Designing a minibinder against peroxynitrite isomerase

A tyrosine lies among the glutamates on a face of beta strands in peroxynitrite isomerase from Actinomycetes, offering an aromatic ring on a largely polar surface. This protein is the target for a helical minibinder of 91 residues. All complexes here are modeled, and the binding outcomes are predictions drawn from them, not measurements.

Target sequence: MSLHELVEPYEFLIGTWQGQGRGHYPTIESFEYTETITFSAVPGKPFLRYAQKTTNPDGAPMHTEVGYFRPRESGHIEFVLAQPMGQSELLEGTATVNDDGSLTIVLGYSEIHNSTTAKLVEQTARHYVFTPDRTAVHHEFDMAAVGEQMQNHLVADLHKIV

Starting binder: MVEVDPYTKELIRRSVEQYLRRELARLRKEGAKGGELPASPTSNFEFFEYIAKNNKKLLENLHNLVKKFIPGITLEEAVELLREILKEAEQ

In silico complex, binder last:
């Protein structure tokens, strides 16, 4: 499979990542989940397919989201997502290799559109830190929703399983 | 001052202007209900200066917003950066 040159620096993402997360927000009870994320390439295309799902401790499905991870020139990142709760989510930000070799991706900018029946999400942000060997990731999801100010909603630690 | 690449500055500008627009609308709605309105800023820069002087809670929210782009930024650094960004956007 030939990878597009914009995707090549992110070849390590391709595969399946799994681990544990927890959620909290002022309007809900806290919860725990197992998260599975899959990235896949399309030959010669400048993006990766993204799919995510979570299950509760009993193994029942909780959340899912799908989209496209779009690395651009100079470490710029675009991330386009569809949410089953009725939002489209576009994020932008940058990838930076830290002094210790870890990789940080900060996606602080978002454009959100809500369907007429969706709970209101006004703004999101995502933050990922990959270990220097790219085998594990810590990631956080922040949102401003349902009248609440921007704050952390989800935290998860995943490792690459394939 | 913290050095920030032009792309990140543009993203911060977009995000902050979205936030300021929403908060100004909320404050106007609350002021109209009580008969008192905050001064009517003519720009995002003017509204930011009002917040920086008069509204510690909104300033804290803006600091947290900038931290989504630059996690280690201090409040003082964020204020300096936002002044630069919003002043430039007026021009």
């Amino acid at each position: 499979m030939s990878l597009h040159e914009l995707v090549e620096p992110y070849e390590f993402l391709i595969g399946t990542w799994q681990g544990q997360g927890r959620g909290h927000y002022p309007t809900i009870e806290s919860f725990e989940y197992t998260e599975t994320i899959t990235f896949s390439a399309v030959p010669g295309k400048p993006f990766l397919r993204y799919a995510q799902k979570t299950t509760n401790p009993d193994g029942a499905p909780m959340h899912t989201e799908v989209g496209y991870f779009r690395p651009r020139e100079s470490g710029h990142i675009e991330f386009v997502l569809a949410q089953p709760m009725g939002q489209s989510e576009l994020l932008e930000g940058t990838a930076t290799v830290n002094d210790d070799g870890s990789l940080t991706i900060v996606l602080g900018y978002s454009e959100i559109h809500n369907s007429t029946t969706a709970k209101l999400v006004e703004q999101t942000a995502r933050h990922y830190v990959f270990t220097p060997d790219r085998t594990a990731v810590h990631h956080e999801f922040d949102m401003a929703a349902v009248g609440e100010q921007m704050q952390n909603h989800l935290v998860a630690d995943l490792h690459k399983i394939v | 001052m913290v050095e920030v690449d032009p792309y990140t500055k543009e993203l911060i500008r977009r995000s902050v202007e979205q936030y300021l627009r929403r908060e100004l609308a909320r404050l106007r709605k609350e002021g109209a209900k009580g008969g008192e309105l905050p001064a009517s800023p003519t720009s995002n820069f003017e509204f930011f200066e009002y917040i920086a002087k008069n509204n510690k809670k909104l300033l804290e929210n803006l600091h947290n917003l900038v931290k989504k782009f630059i996690p280690g930024i201090t409040l003082e650094e964020a204020v300096e950066l936002l002044r630069e960004i919003l002043k430039e956007a007026e021009q």

The binder meets this face, around target Tyr109, with helices 1 and 3. Each step swaps binder residues in the working design, the best so far, and is judged against it. Only improvements carry forward. Residues numbered 92 or higher are the target's; lower numbers are the binder's unless marked otherwise.

Arg22, in helix 1, forms a salt bridge with target Glu122 and a hydrogen bond with Gln123. If we swap Arg22 to Pro, should we expect improvement?

Prediction: No, expect a decline. Proline keeps neither link, and binder Ser15 and Asn61 lose contacts too. Lacking a backbone NH, proline may also distort the helix.

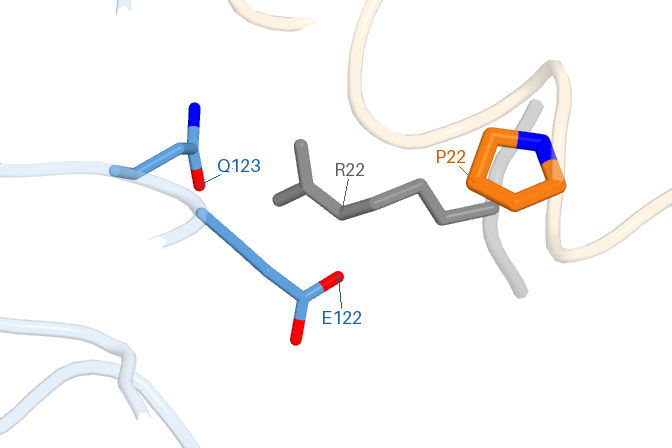
Arg22 to Pro, with the old side chain gray, the new one orange, and target Glu122 and Gln123 blue. These views use one predicted model apiece and draw its polar contacts as dashes; the text goes by what most predictions agree on, which may be fewer bonds.

Leu11, in helix 1, rests against target Glu92 and Tyr109. Is Leu11 to His predicted to improve on the working design?

Prediction: No, it is a large setback. The variant finds no reliable placement on the target, perhaps because a polar ring cannot reproduce leucine's hydrophobic fit.

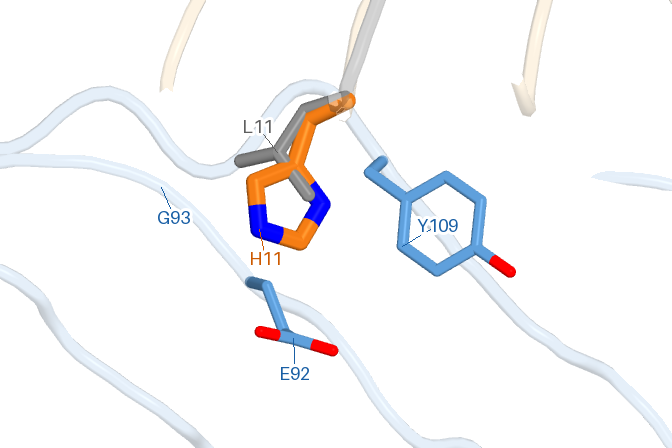
Leu11 to His, overlaid on the earlier pose, with target Glu92, Gly93 and Tyr109.

Further along helix 1, Gln18 hydrogen-bonds to target Glu111. What happens to binding when Gln18 to Lys accompanies Leu11 to Phe, beside Tyr109?

Prediction: It likely drops sharply. No convincing complex emerges. Phenylalanine may be too bulky for leucine's place, though the two swaps are not separated here.

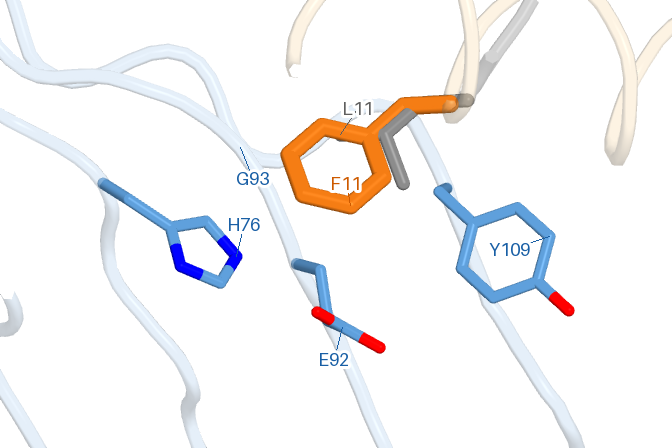
Leu11 to Phe, with target His76, Glu92, Gly93 and Tyr109.

What does Leu11 to Lys, at that same contact with Glu92 and Tyr109, mean for target engagement?

Prediction: Probably much weaker engagement. The binder's position becomes uncertain. Despite the nearby glutamate, burying a charge here may cost more than pairing it returns.

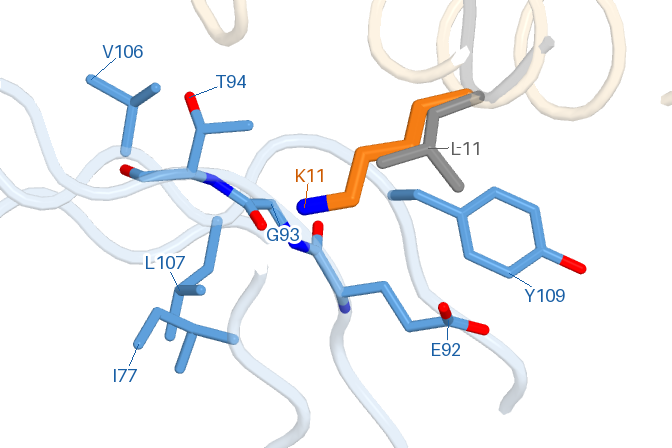
Leu11 to Lys, overlaid on the earlier pose, with target residues including Glu92, Val106 and Tyr109.

In helix 3, Asn61 leans on target Gln149, while Leu65 only grazes Gln123. If we swap Asn61 to Gln and Leu65 to Gln, do we lose affinity?

Prediction: No, a gain is expected, and both enter the working design. Gln61 stays against Gln149, and Gln65 hydrogen-bonds to Gln123. Binder Tyr19 now bonds to Gln149, Asn64 bonds to the Met150 backbone, and Lys68 meets Met150. Long amides seem to suit this polar patch, although neither swap earns the credit alone.

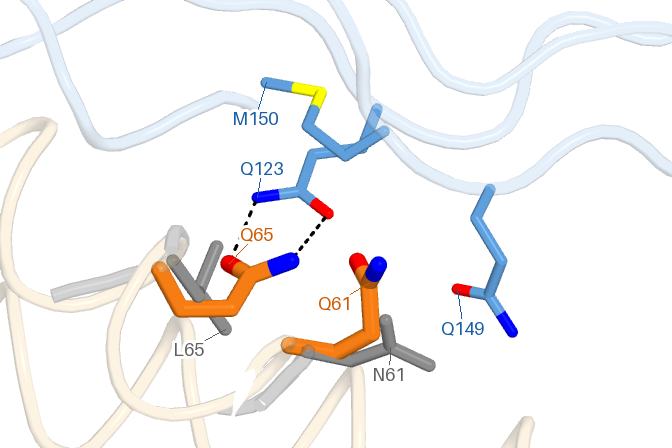
Asn61 to Gln and Leu65 to Gln, with target Gln123, Gln149 and Met150.

Gln18 bonds to target Glu111, and Asn64, in helix 3, to the Met150 backbone. What consequence do Gln18 to Lys and Asn64 to Arg have?

Prediction: Modeled binding becomes weaker. Lys18 gains a salt bridge with Glu111 and a bond to the Ser110 backbone, but Arg64 merely brushes Met150, and Ser15 releases Gln123. Arginine may fit poorly enough to outweigh the gains.

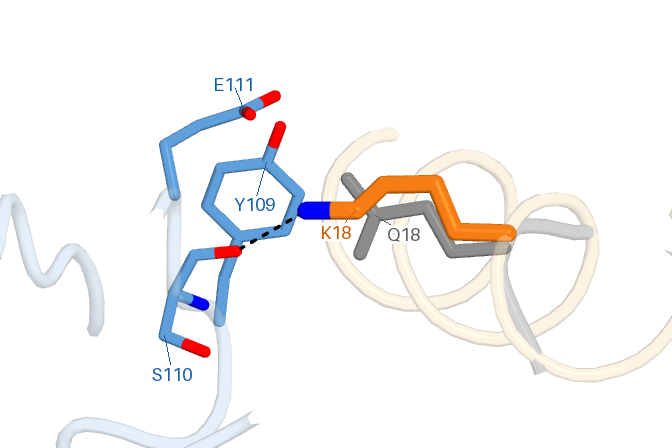
Gln18 to Lys, with target Tyr109, Ser110 and Glu111.

Neither Ala32, in helix 1, nor Phe45, in helix 2, consistently touches the target. Should we expect Ala32 to Pro with Phe45 to Leu to help?

Prediction: No, expect a decline. Neither replacement engages the target, yet Asn64 loses its bond to Met150. Direct contacts do not explain this; the binder's own fold may shift.

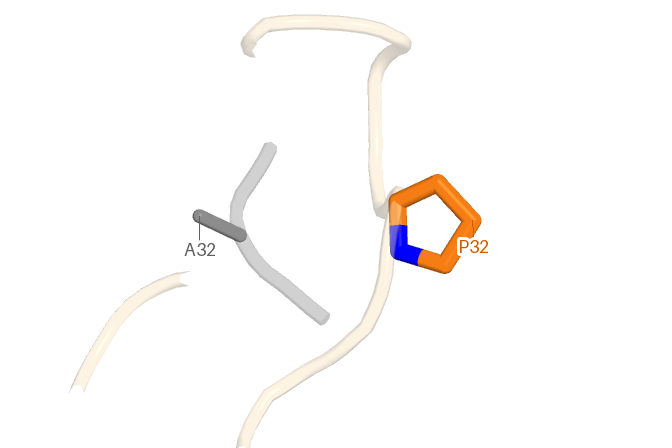
Ala32 to Pro, with the old binder overlaid on the new pose and no target residue nearby.

Leu11 lies against target Glu92 and Tyr109, and Gln18 bonds to Glu111. Is Leu11 to Glu with Gln18 to Phe predicted to be an improvement?

Prediction: No, it is far worse. No dependable binding arrangement appears. Glu11 plausibly repels Glu92, while phenylalanine cannot supply glutamine's hydrogen bond.

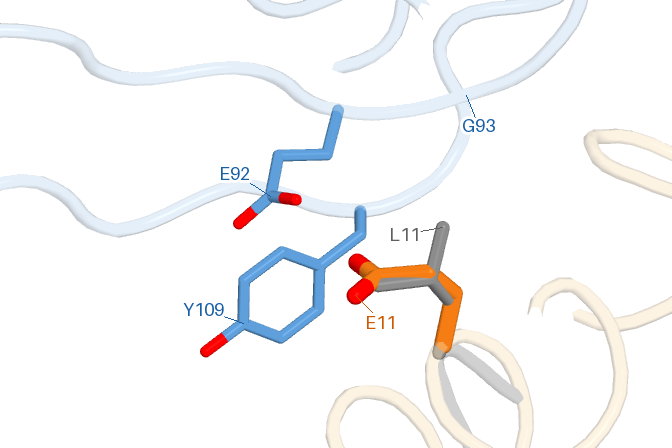
Leu11 to Glu, overlaid on the earlier pose, with target Glu92, Gly93 and Tyr109.

Asn64 and Gln65 hydrogen-bond to the target's Met150 backbone and Gln123, respectively. What happens to binding with Asn64 to Glu and Gln65 to Met?

Prediction: It likely goes down. Glu64 makes no lasting contact and Met65 only skims Gln123, so the lost hydrogen bonds are a plausible cause.

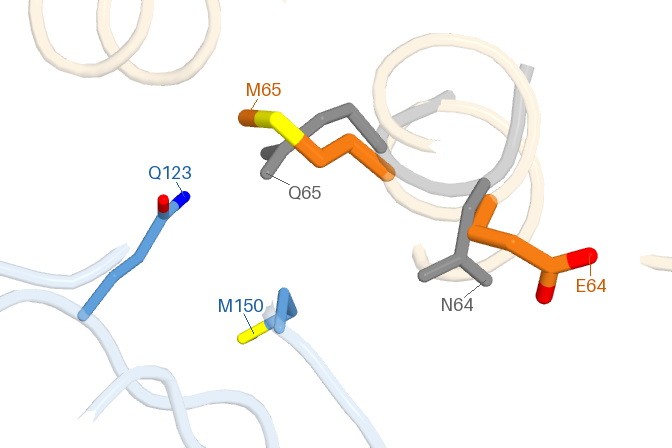
Asn64 to Glu and Gln65 to Met, with target Gln123 and Met150.

Lys68, in helix 3, touches target Ala125 and Met150 and forms a salt bridge with Asp142; Gln18 still bonds to Glu111. How do Gln18 to Lys and Lys68 to Ala affect engagement?

Prediction: Probably stronger engagement, and both swaps are kept. Lys18 again pairs with Glu111 and the Ser110 backbone, while the Ala68 backbone bonds to His127. Binder Arg14 and Ser15 add contacts with Tyr109, though Ser15 and Asn64 lose their hydrogen bonds. A smaller residue at 68 may let the helices settle better, but its share is not isolated.

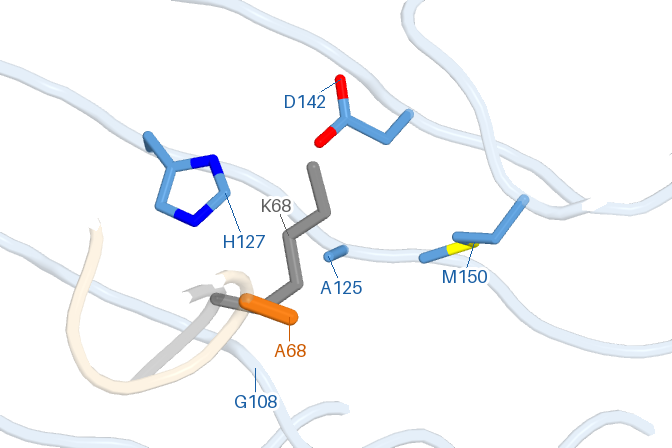
Lys68 to Ala, with target Gly108, Ala125, His127, Asp142 and Met150.

Asn64 now scarcely reaches target Met150. If we swap Asn64 to Tyr, do we lose affinity?

Prediction: No, computed affinity rises, and Tyr64 joins the working design. It lies against Asp142, Met150 and Gln151 and hydrogen-bonds to Asp142 and the Asn152 backbone. Binder Gln61 and Gln65 also close onto Met150, and Tyr19 onto Gln149. The ring probably fills space that asparagine leaves empty.

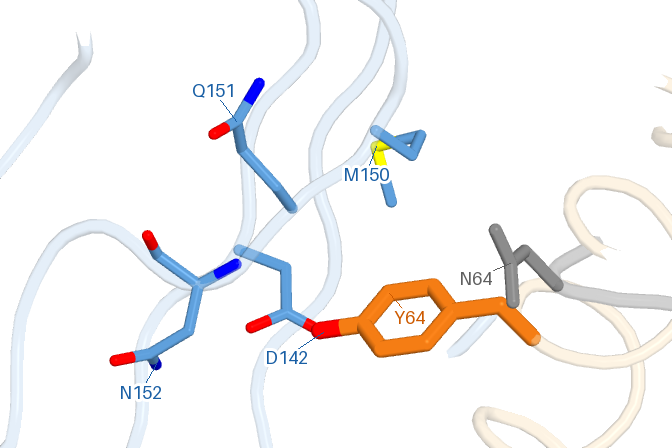
Asn64 to Tyr, with target Asp142, Met150, Gln151 and Asn152.

Gln61 touches target Gln149 and Met150, bonding to the latter's backbone; Ser40, in a loop, has no regular target partner. What follows from Ser40 to Asp and Gln61 to Glu?

Prediction: Binding is expected to weaken. Asp40 stays unengaged, Glu61 keeps only Gln149, and Gln65 leaves Met150. Added negative charge may be unwelcome near this acidic face.

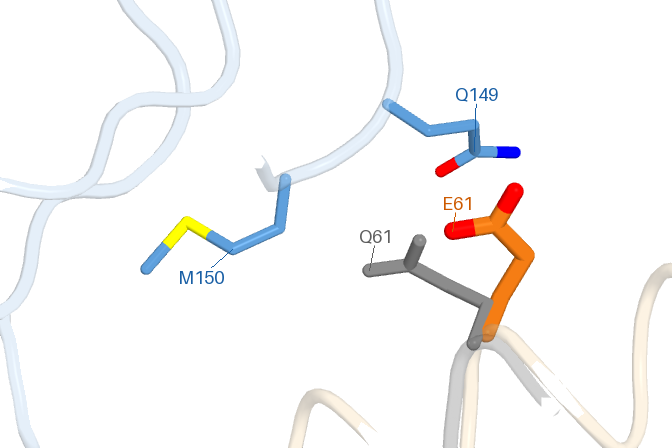
Gln61 to Glu, with target Gln149 and Met150.

Ala68 lightly touches target Val106, Leu107, Gly108 and Ala125, while Gln61 holds Gln149 and Met150. Should we expect improvement from Gln61 to Asn and Ala68 to Tyr?

Prediction: No, expect a decline. Asn61 keeps the backbone bond, and Tyr68 reaches Gly108, Ala125, Asp142 and Met150. However, binder Tyr7, Tyr64 and Pro71 lose contacts with Gly93, Asn152 and Val106, respectively, suggesting that the added bulk displaces other parts of the interface.

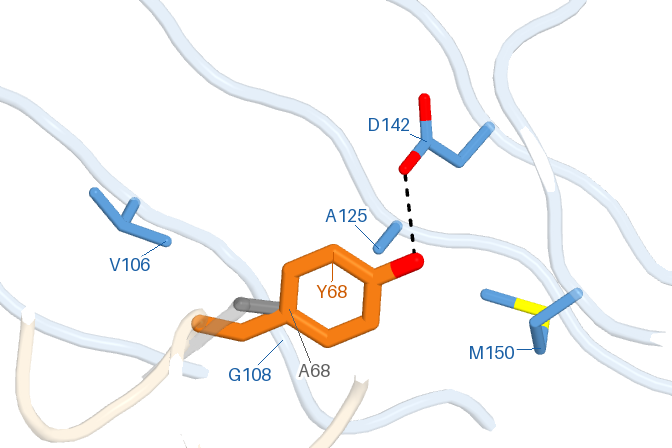
Ala68 to Tyr, with target Val106, Gly108, Ala125, Asp142 and Met150.

Glu23, in helix 1, hydrogen-bonds to target Gln149, which Gln61 touches along with Met150. Are Glu23 to His and Gln61 to Trp predicted to improve the working design?

Prediction: No, they are a major setback. His23 preserves the bond, but Trp61 and Gln65 miss Met150, and Arg22 loses Gln123. Tryptophan may crowd this target loop, though the contacts hardly explain so large a fall.

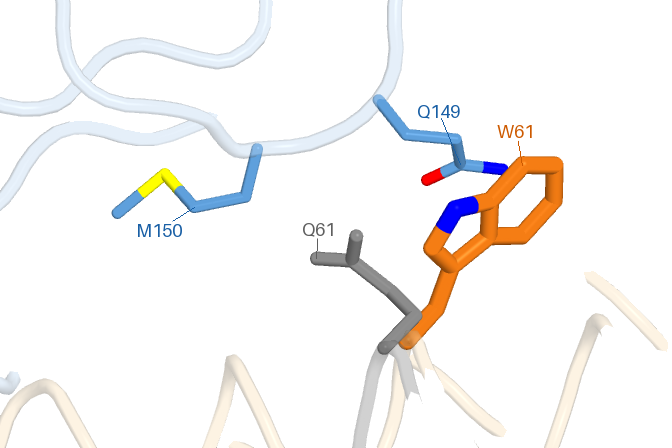
Gln61 to Trp, with target Gln149 and Met150.

Arg26, in helix 1, just brushes target Gln149. What happens to binding with Arg26 to Asn plus Gln61 to Ser, at the Gln149 and Met150 contact?

Prediction: It likely stays put, so neither swap is adopted. Asn26 sits free of the target. Ser61 gives up Met150 but hydrogen-bonds to Gln149, and Ser15 regains Gln123, which may balance the loss.

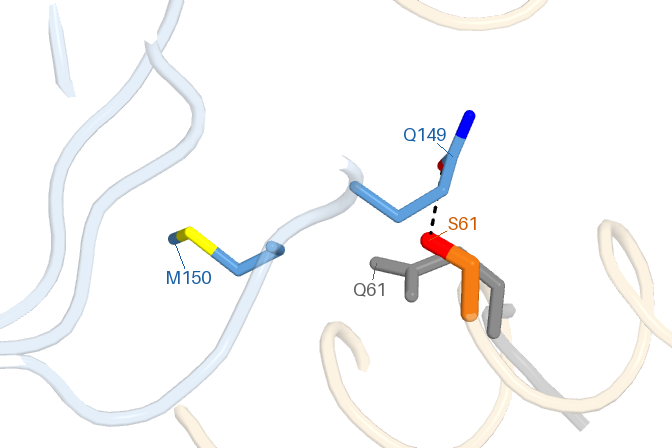
Gln61 to Ser, with target Gln149 and Met150.

Tyr64 covers target Asp142, Met150 and Gln151 and bonds to Asp142 and Asn152. What does Tyr64 to Phe mean for engagement?

Prediction: Probably no real change, and tyrosine stays. Phenylalanine keeps the packing without the hydrogen bonds, implying that the ring matters more than the hydroxyl.

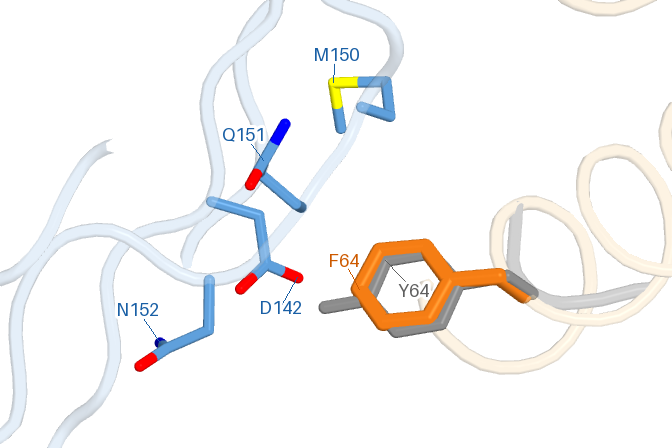
Tyr64 to Phe, with target Asp142, Met150, Gln151 and Asn152.

Phe69, in helix 3, sits over target Gly108 and Tyr109. If we swap Phe69 to Met, do we lose affinity?

Prediction: Yes, predicted affinity falls. Methionine touches the same residues, but binder Arg22, Glu23 and Gln65 lose contacts elsewhere. A rigid, flat ring may seat the binder better than a flexible chain.

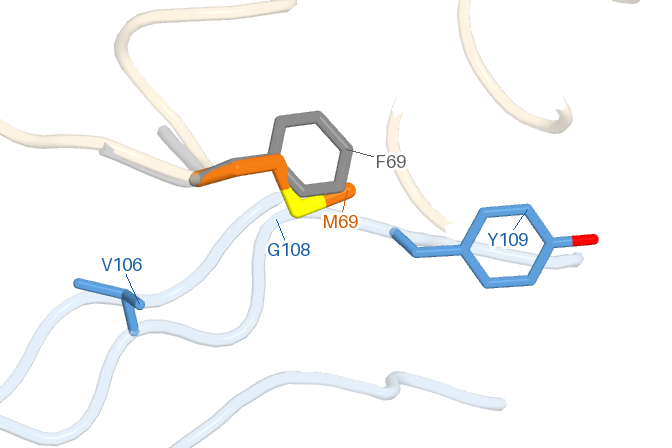
Phe69 to Met, with target Val106, Gly108 and Tyr109.

Tyr7, in helix 1, lies across target His76, Gly93 and Thr94 and bonds to Glu92; Tyr64 covers the patch around Asp142 and Met150. What consequence do Tyr7 to Glu and Tyr64 to Ile have?

Prediction: Modeled binding becomes weaker. Glu7 engages only target His76 and Ile64 only Met150, which Gln61 and Gln65 no longer rest against. Reduced aromatic coverage at either position could be responsible.

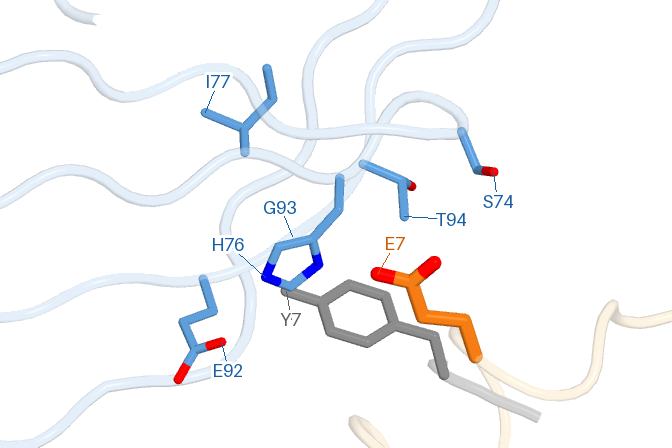
Tyr7 to Glu, with target residues including His76, Glu92, Gly93 and Thr94.

The best design overall carries Gln18 to Lys, Asn61 to Gln, Asn64 to Tyr, Leu65 to Gln and Lys68 to Ala, and is predicted to bind far better than the starting binder.

Final binder: MVEVDPYTKELIRRSVEKYLRRELARLRKEGAKGGELPASPTSNFEFFEYIAKNNKKLLEQLHYQVKAFIPGITLEEAVELLREILKEAEQ

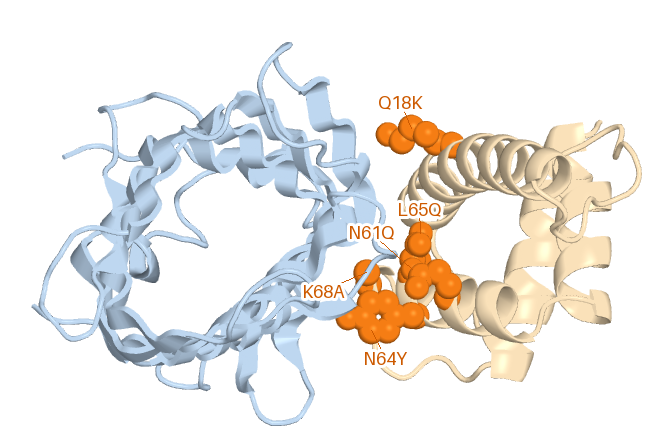
The final complex, with the target pale blue, the binder pale orange, and side chains changed from the start as orange spheres.

What does this target want from a binder? On helix 1, the predictions favor leucine at 11 against target Tyr109; every variant replacing it fares far worse. They also favor keeping Tyr7 and offering positive side chains at 18 and 22 to target Glu111 and Glu122, although the evidence for 7 and 18 comes from paired swaps.

On helix 3, they favor aromatic rings at 64 and 69, with tyrosine or phenylalanine serving at 64. Paired swaps point to glutamine at 65, a neutral polar residue such as glutamine or serine at 61, and a small one at 68. They argue against proline within helix 1, charges or rings at 11, acidic or very bulky residues at 61, and local contacts gained at the expense of the wider fit.